Student: The target is the protein component of ribonuclease P from Spirochaetales. Its sequence is: MKKSLTKKEILRKQSDLKRIFASGKSFKCRGAKILFLPNFLIYNRFAVTLVRKYGNSVERNYSKRILREIYRTQKELISAPYDVVIVLYPGDYSFQDRYEQFNKLLRRANLV

The starting design is a helical minibinder: NQEEKSEFMDLLAKILGDSEIFMQVYFFYIDNDDEEKKEEAFRILKDTVENGGSSKEFLALFDKLIQ

This is the structural model for those sequences.
């Protein structure tokens, strides 16, 4: 089975995001933060967001794309059912740096 | 605290609505470790809403603050 992100697995509704930001638990590392909250579903949902003034459109799109890819390859290891938001801070971070940030945050949140 | 987060979110919704910019500003408020900047952001937002100011006016001051 393909490790793809389906539409139902993507957090898009602002009401869901507001709930997570208002009530979720969080952990931080250099360059990124995780927010997470249990949901009433049988699968995890994911969003990546960027801080204000993160960078230009190319930098923003690239960073979101690589975080979605990292999540896609790791999602079956994540405990369910959680809503997960990753927030990215700007910096000269490689793909490997972001991968390490993501996994560090998952471990601190006890999601893996 | 949770009451302050809720008040900030409610005021922010009055001038920004449900937008990506709304989420970016709210996240700054909940995430920033600098309590003086958070207090100033709250003050700017409150003043803007109370004076009938626009989202553009708020963002101009907010962006200066976080610079």
């Amino acid at each position: 089975m393909k490790k793809s992100l389906t539409k139902k697995e993507i957090l898009r509704k602002q009401s869901d995001l507001k709930r997570i930001f208002a009530s979720g638990k969080s952990f931080k590392c250099r360059g990124a933060k995780i927010l997470f909250l249990p949901n009433f579903l049988i699968y995890n949902r994911f969003a990546v967001t960027l801080v204000r003034k993160y960078g230009n459109s190319v930098e923003r799109n690239y960073s979101k794309r690589i975080l979605r890819e990292i999540y896609r390859t790791q999602k079956e290891l994540i405990s369910a059912p959680y809503d997960v938001v990753i927030v990215l801070y700007p910096g000269d971070y490689s793909f490997q740096d972001r991968y390490e940030q993501f996994n560090k945050l998952l471990r601190r949140a006890n999601l893996v | 605290n949770q009451e302050e987060k809720s008040e900030f979110m409610d005021l922010l919704a009055k001038i920004l609505g449900d937008s990506e910019i709304f989420m970016q500003v709210y996240f700054f408020y909940i995430d920033n470790d600098d309590e003086e900047k958070k207090e100033e952001a709250f003050r700017i937002l409150k003043d803007t809403v109370e004076n009938g100011g626009s989202s553009k006016e708020f963002l101009a001051l907010f962006d200066k603050l976080i610079q």

What is the site like?

Tutor: A target helix carrying Leu17, Lys18, Phe21 and Ala22 lies beside strands carrying Lys33, Leu35 and Val87 and a loop bearing Arg52, mixing hydrophobic surface with positive charge. The binder meets it mainly through its second helix, flanked by its first and fourth. All structures and effects here come from a prediction model, with nothing measured in a lab.

Student: Binder Met9 rests against target Lys18, while Lys46, in the third helix, has no lasting contact. Does Met9Ile/Lys46Leu undermine what the starting design does well?

Tutor: No, it is predicted to keep pace. Ile9 adds target Phe21 as a partner, and Leu46 stays clear. Neither swap is kept: the parent, our best design so far, changes only upon improvement.

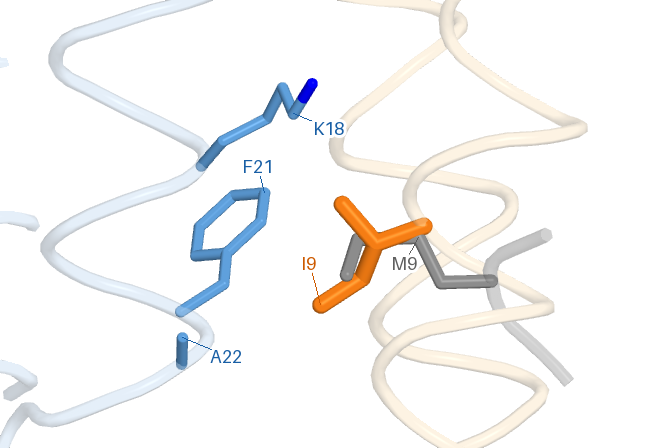
Met9Ile beside target Lys18, Phe21 and Ala22, with the old side chain gray, the new one orange and target residues blue. The close-ups each come from a single predicted structure, whose polar contacts are dashed; only those that persist from model to model count as bonds in the text.

Student: Ser6, in the binder's first helix, has no target partner. In the model, does Ser6Leu tighten or loosen the complex?

Tutor: Neither; the modelled complex is about as tight. Leucine only grazes target Ala22, probably too lightly to matter alone.

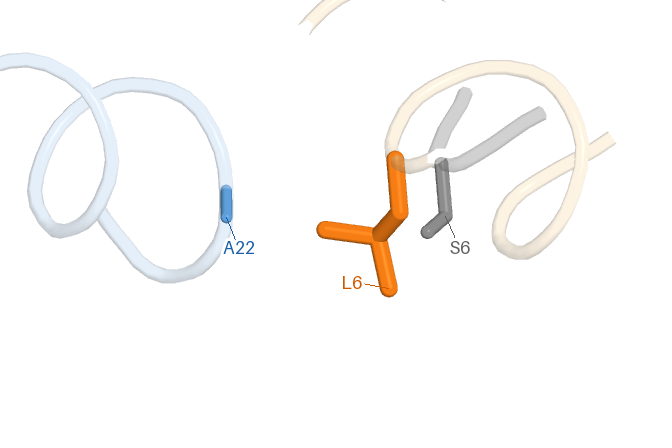
Ser6Leu with target Ala22.

Student: In the binder's fourth helix, Leu59 brushes target Arg52 and Phe62 lies against it. Might Leu59Tyr/Phe62Glu bind more poorly?

Tutor: Yes, poorer binding is expected, and the model cannot place the binder reliably. Glutamate could pair with arginine, but removing the ring may cost more. Tyr59 could also be responsible.

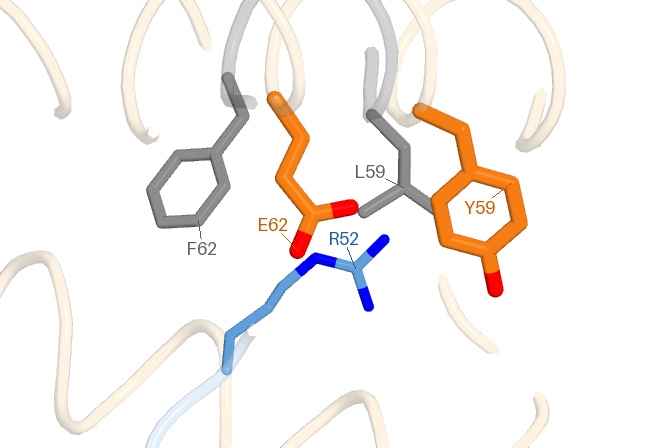
Leu59Tyr/Phe62Glu near target Arg52, with the variant laid onto the parent's pose.

Student: Binder Ile30 touches target Phe21, whereas Glu7 and Arg43 have no partners. Does Glu7Lys/Ile30Thr/Arg43Asn undermine the parent's fit?

Tutor: No, the predicted fit holds level. None of the new residues engages the target. Binder Phe27 loses target Leu35, while binder Glu20 reaches target Lys64. The Ile30 contact seems dispensable here.

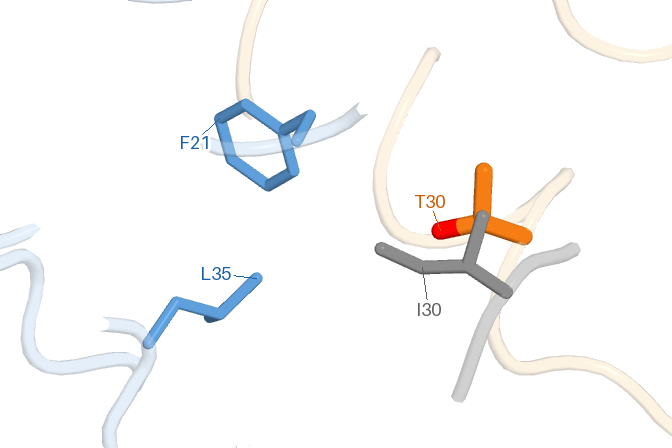
Ile30Thr with target Phe21 and Leu35.

Student: Binder Asp63 forms a salt bridge with target Arg52. Does Asp63Glu tighten or loosen the modelled complex?

Tutor: It loosens it, leaving no trustworthy arrangement. The charge is preserved, so geometry is the likely issue: an extra methylene may put the carboxylate out of position.

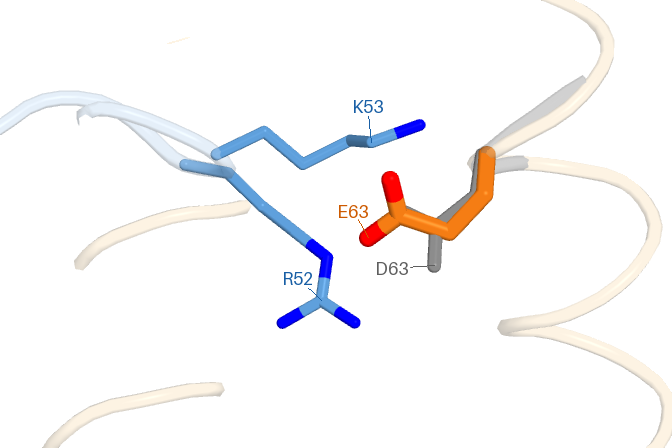
Asp63Glu near target Arg52 and Lys53, with the variant laid onto the parent's pose.

Student: Neither Val25, in the binder's second helix, nor Asp33, in a loop, holds on to the target. Might Val25Arg/Asp33Glu bind more poorly?

Tutor: Yes, weaker binding is predicted, with the placement uncertain. Contacts don't explain this, though arginine might disturb the binder's fold or be repelled by this basic site.

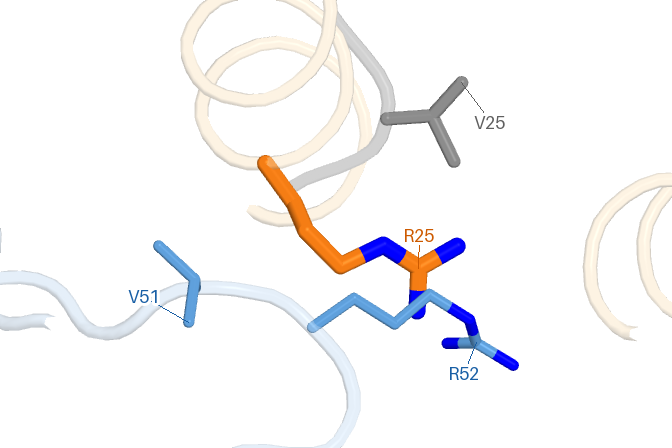
Val25Arg near target Val51 and Arg52, with the variant laid onto the parent's pose.

Student: Ala13, in the binder's first helix, has no target partner. Does Ala13Ser undermine the parent?

Tutor: No, it keeps pace in the prediction. The hydroxyl hydrogen-bonds to target Lys18, but perhaps gains little over bonding to water.

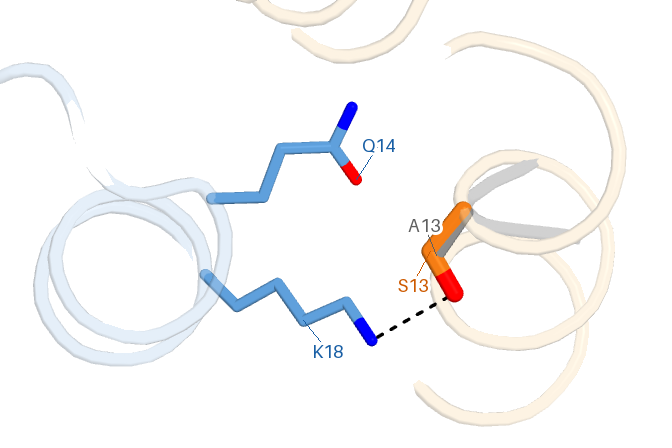
Ala13Ser with target Gln14 and Lys18, the old binder laid onto the new pose.

Student: The parent still has Ser6 and Ala13 free, and Ile30 against target Phe21. Does Ser6Leu/Ala13Ser/Ile30Thr tighten or loosen the modelled complex?

Tutor: It tightens it greatly and becomes the parent. Leu6 settles against target Ala22, Ser13 touches and hydrogen-bonds to target Lys18, and Thr30 skims target Lys33. Binder Gln24 gains a backbone-to-backbone hydrogen bond with target Arg52, which binder Phe28 now also touches. Each swap appeared earlier without benefit, so they may work together to reseat the binder.

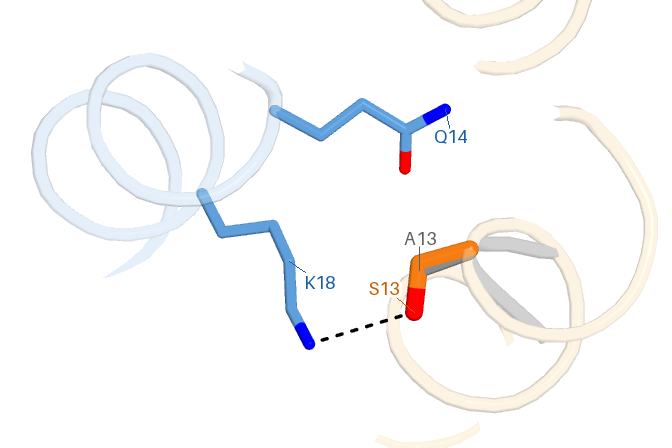
Ala13Ser with target Gln14 and Lys18, the old binder laid onto the new pose.

Student: Binder Met9 now touches target Lys18 and Phe21, and the terminal Asn1 is free. Might Asn1Asp/Met9Ile bind more poorly?

Tutor: Yes, poorer binding is expected. Ile9 keeps the same partners and Asp1 finds none. Despite gains elsewhere, the new Gln24 and Phe28 contacts with target Arg52 disappear, as does binder Ser19's bond to target Arg12's backbone. That shift may be the cost, but neither swap can be singled out.

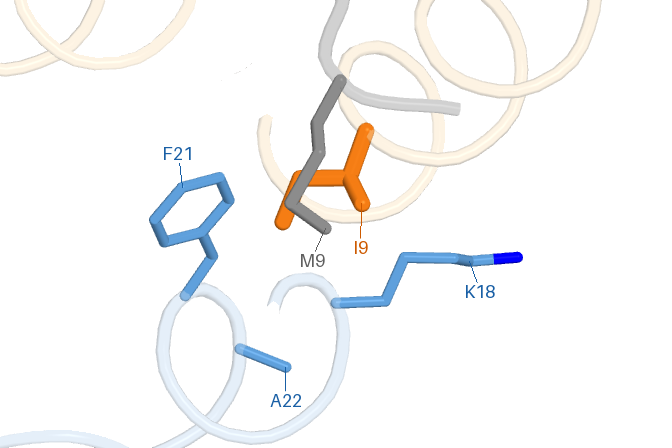
Met9Ile with target Lys18, Phe21 and Ala22.

Student: Binder Phe22 lies against target Gln14, Lys18 and Phe21, while Asp31 salt-bridges target Lys33 and hydrogen-bonds to Tyr89. Does Phe22Trp/Asp31Asn undermine that?

Tutor: Yes, in the prediction it does. Trp22 meets target Leu17 and Lys18, leaving Gln14 and Phe21. Asn31 hydrogen-bonds to both former partners but lacks the charge. Binder Leu6, Met9 and Ser13 also lose contacts, so the larger ring may displace the first helix, though the lost salt bridge could matter as much.

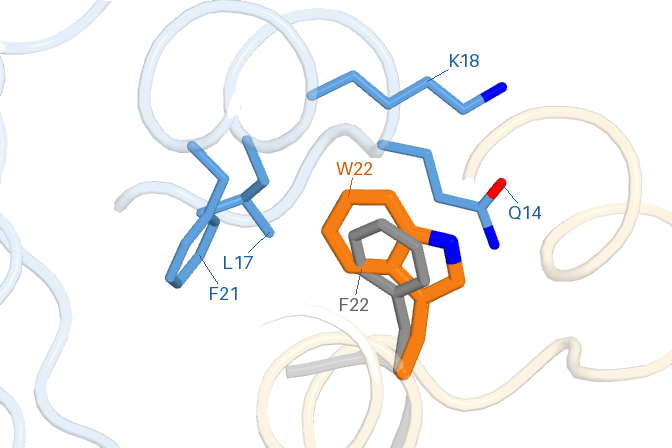
Phe22Trp with target Gln14, Leu17, Lys18 and Phe21.

Student: Binder Phe28 leans on target Arg52. Does Phe28Tyr tighten or loosen the modelled complex?

Tutor: It tightens it, and Tyr28 joins the parent. The ring only lightly touches target Val51 and Arg52, so contacts don't explain the gain. A hydroxyl may simply suit this polar edge.

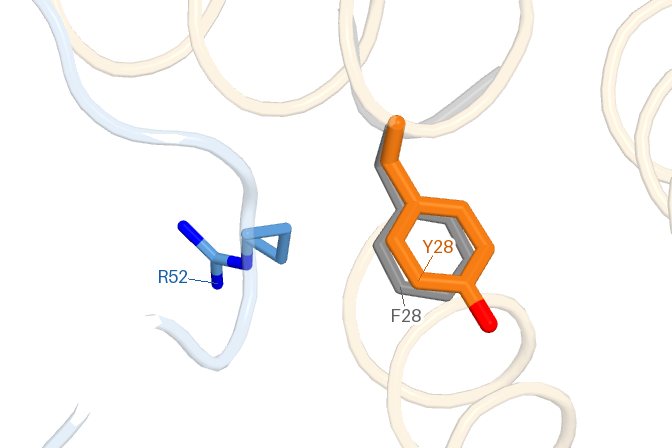
Phe28Tyr with target Arg52.

Student: Binder Met9 still meets target Lys18 and Phe21, and Ile21 grazes target Arg52. Might Met9Ile/Ile21Asp bind more poorly?

Tutor: No; it is predicted to bind better, and both swaps are kept. Asp21 forms a salt bridge with target Arg52, and Ile9 adds target Ala22. Binder Glu20 trades target Lys64 for a hydrogen bond to Thr49, and binder Gln24 bonds to target Leu50's backbone, while Ser13 and Ser19 lose hydrogen bonds. The new charge pair is a plausible reason, since earlier Ile9 variants brought no gain, but Asp21 is never tested alone.

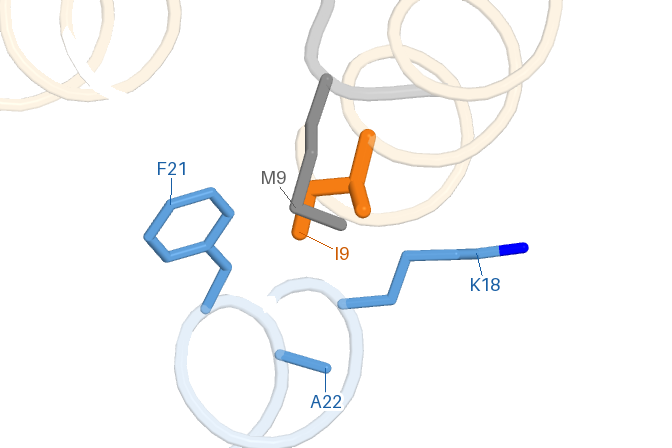
Met9Ile with target Lys18, Phe21 and Ala22.

Student: Binder Asp10 salt-bridges target Lys18, Glu20 bonds to target Thr49, and Tyr26 lies on target Phe21 and bonds to its backbone. Does Asp10Glu/Glu20Gln/Tyr26Lys undermine this?

Tutor: Yes, severely in the model, which finds no dependable binding position. Lengthening one acid, neutralizing another and replacing a ring with positive charge could each hurt at this basic site.

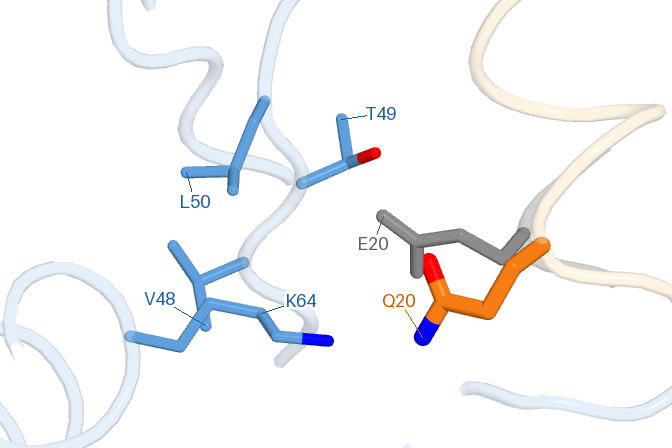
Glu20Gln near target Val48, Thr49, Leu50 and Lys64, with the variant laid onto the parent's pose.

Student: Binder Ser19 skims target Arg12 and Leu17, and Ile66 rests against target Arg52 and Lys53. Does Ser19Val/Ile66Gln tighten or loosen the modelled complex?

Tutor: It loosens it greatly. Val19 presses against target Gln14 and Leu17, Gln66 keeps only Lys53, and binder Gln24 loses its bond to target Leu50. Crowding at position 19 or uncovering Arg52 could be responsible.

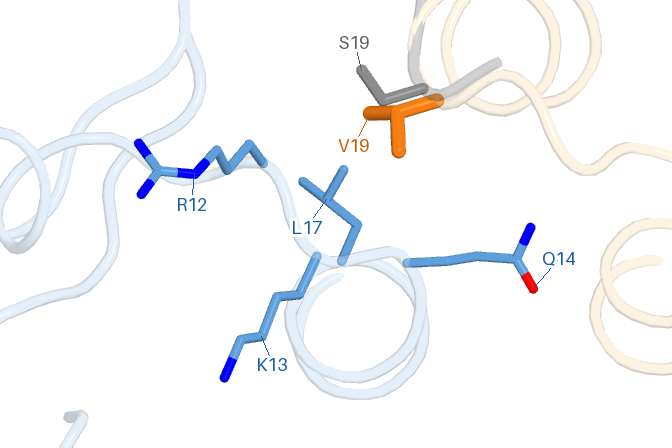
Ser19Val with target Arg12, Lys13, Gln14 and Leu17.

Student: Binder Ile9 fits against target Lys18, Phe21 and Ala22. Might Ile9Trp bind more poorly?

Tutor: Yes, far poorer binding is expected. Tryptophan leaves target Phe21 and Ala22 for Gln14 and Leu17, keeping Lys18. Binder Leu16 and Glu20 lose their hydrogen bonds to target Gln14 and Thr49. The ring is probably too bulky for a spot that accepts methionine or isoleucine.

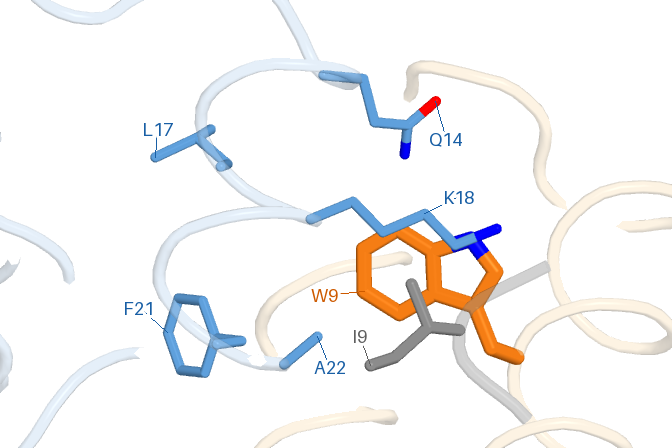
Ile9Trp with target Gln14, Leu17, Lys18, Phe21 and Ala22.

Student: Binder Leu6 touches target Ala22, Glu20 bonds to target Thr49, and Phe27 nestles among target Phe21, Leu35, Thr49, Val85 and Val87. Does Leu6Gln/Glu20Lys/Phe27Leu undermine the parent?

Tutor: Yes, the predicted damage is large, and no reliable complex emerges. Leucine may underfill the hydrophobic patch, lysine brings positive charge to a basic surface, and glutamine suits Ala22 poorly. Their shares cannot be separated.

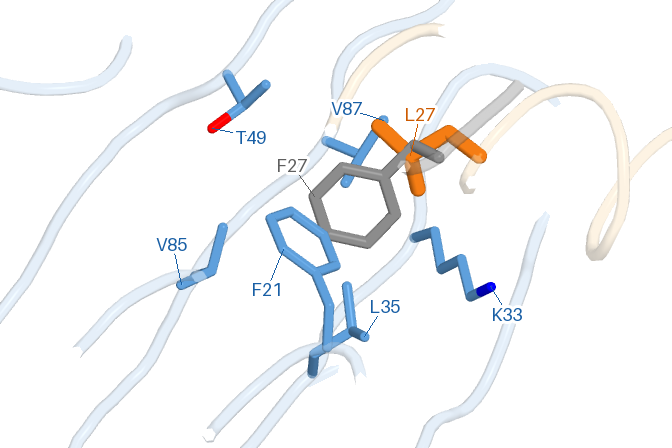
Phe27Leu with target Phe21, Lys33, Leu35, Thr49, Val85 and Val87.

Student: With binder Leu6 on target Ala22 and Ser19 just reaching target Arg12 and Leu17, does Leu6Val/Ser19Met tighten or loosen the modelled complex?

Tutor: It loosens it. The shorter Val6 loses Ala22, while Met19 lies against target Gln14 and Leu17, and binder Phe22 loses Gln14. Like valine earlier, methionine may crowd position 19, but both come with a second swap.

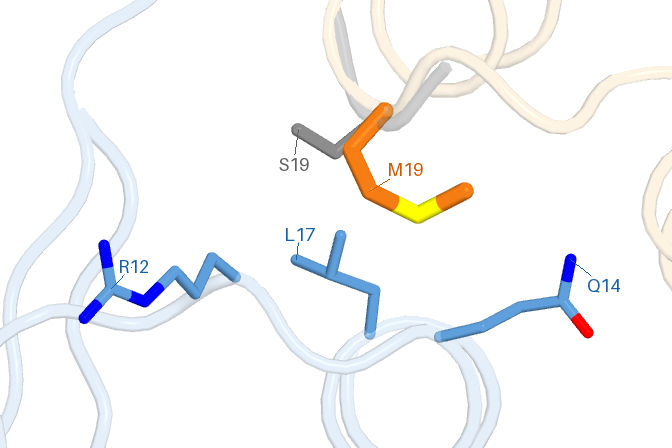
Ser19Met with target Arg12, Gln14 and Leu17.

Student: Binder Asp10 pairs with target Lys18, Phe27 fills the hydrophobic patch, and Leu59 brushes target Arg52. Might Asp10Tyr/Phe27Tyr/Leu59Val bind more poorly?

Tutor: Yes, much poorer binding is expected, with the binder's position unresolved. Tyr10 cannot form the salt bridge, Tyr27 may bury a hydroxyl among nonpolar groups, and Val59 may weaken its helix. Any could contribute.

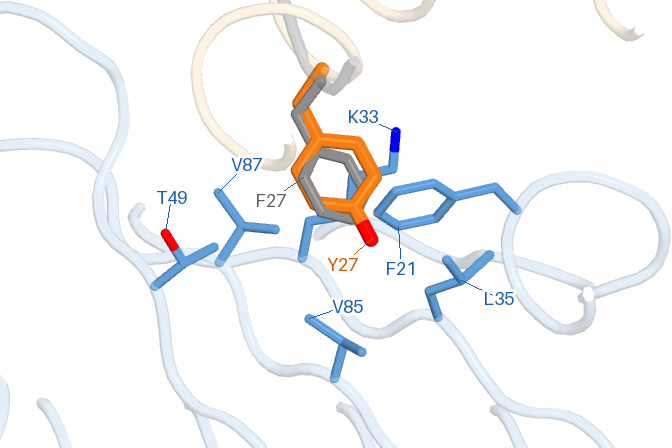
Phe27Tyr near target Phe21, Lys33, Leu35, Thr49, Val85 and Val87, with the variant laid onto the parent's pose.

Student: Which design comes out best overall?

Tutor: The one carrying Ser6Leu/Met9Ile/Ala13Ser/Ile21Asp/Phe28Tyr/Ile30Thr. It is predicted to bind far better than the start, with a confidently modelled interface. Its sequence is: NQEEKLEFIDLLSKILGDSEDFMQVYFYYTDNDDEEKKEEAFRILKDTVENGGSSKEFLALFDKLIQ

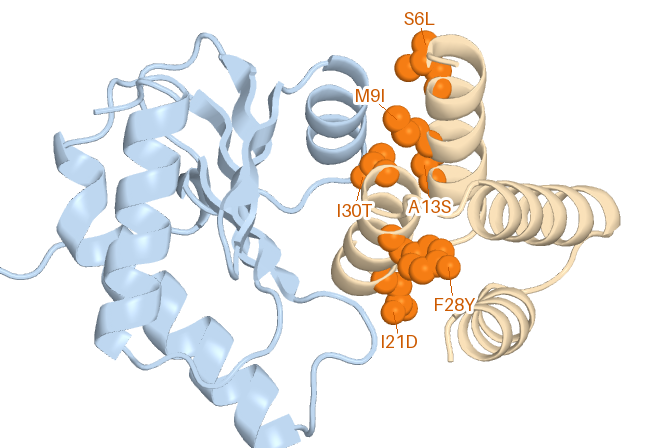
The whole final complex, with the target pale blue, the binder pale orange and side chains that differ from the start as orange spheres.

Student: What does this target want from a binder?

Tutor: The predictions favor a hydrophobic center on the second helix: binder Phe22, Met23, Tyr26 and Phe27 surround target Phe21, with Phe27 reaching the strands. From the first helix, Leu6 and a medium-sized hydrophobic residue at position 9 cover target Ala22 and its neighbors, with Ser13 beside target Lys18.

Around that center, they favor well-placed acids: binder Asp10 for target Lys18, Asp31 for target Lys33, and Asp21 and Asp63 for target Arg52. That arginine is also enclosed by binder Gln24, Phe62 and Ile66. Binder Glu20 hydrogen-bonds to target Thr49, and tyrosine is preferred to phenylalanine at position 28.

They most clearly disfavor tryptophan at binder position 9 and the longer acid at 63. On less direct evidence, from combined swaps, they suggest keeping position 19 small, preserving Phe22 and Phe27, and avoiding lost acids or added positive charge near the site.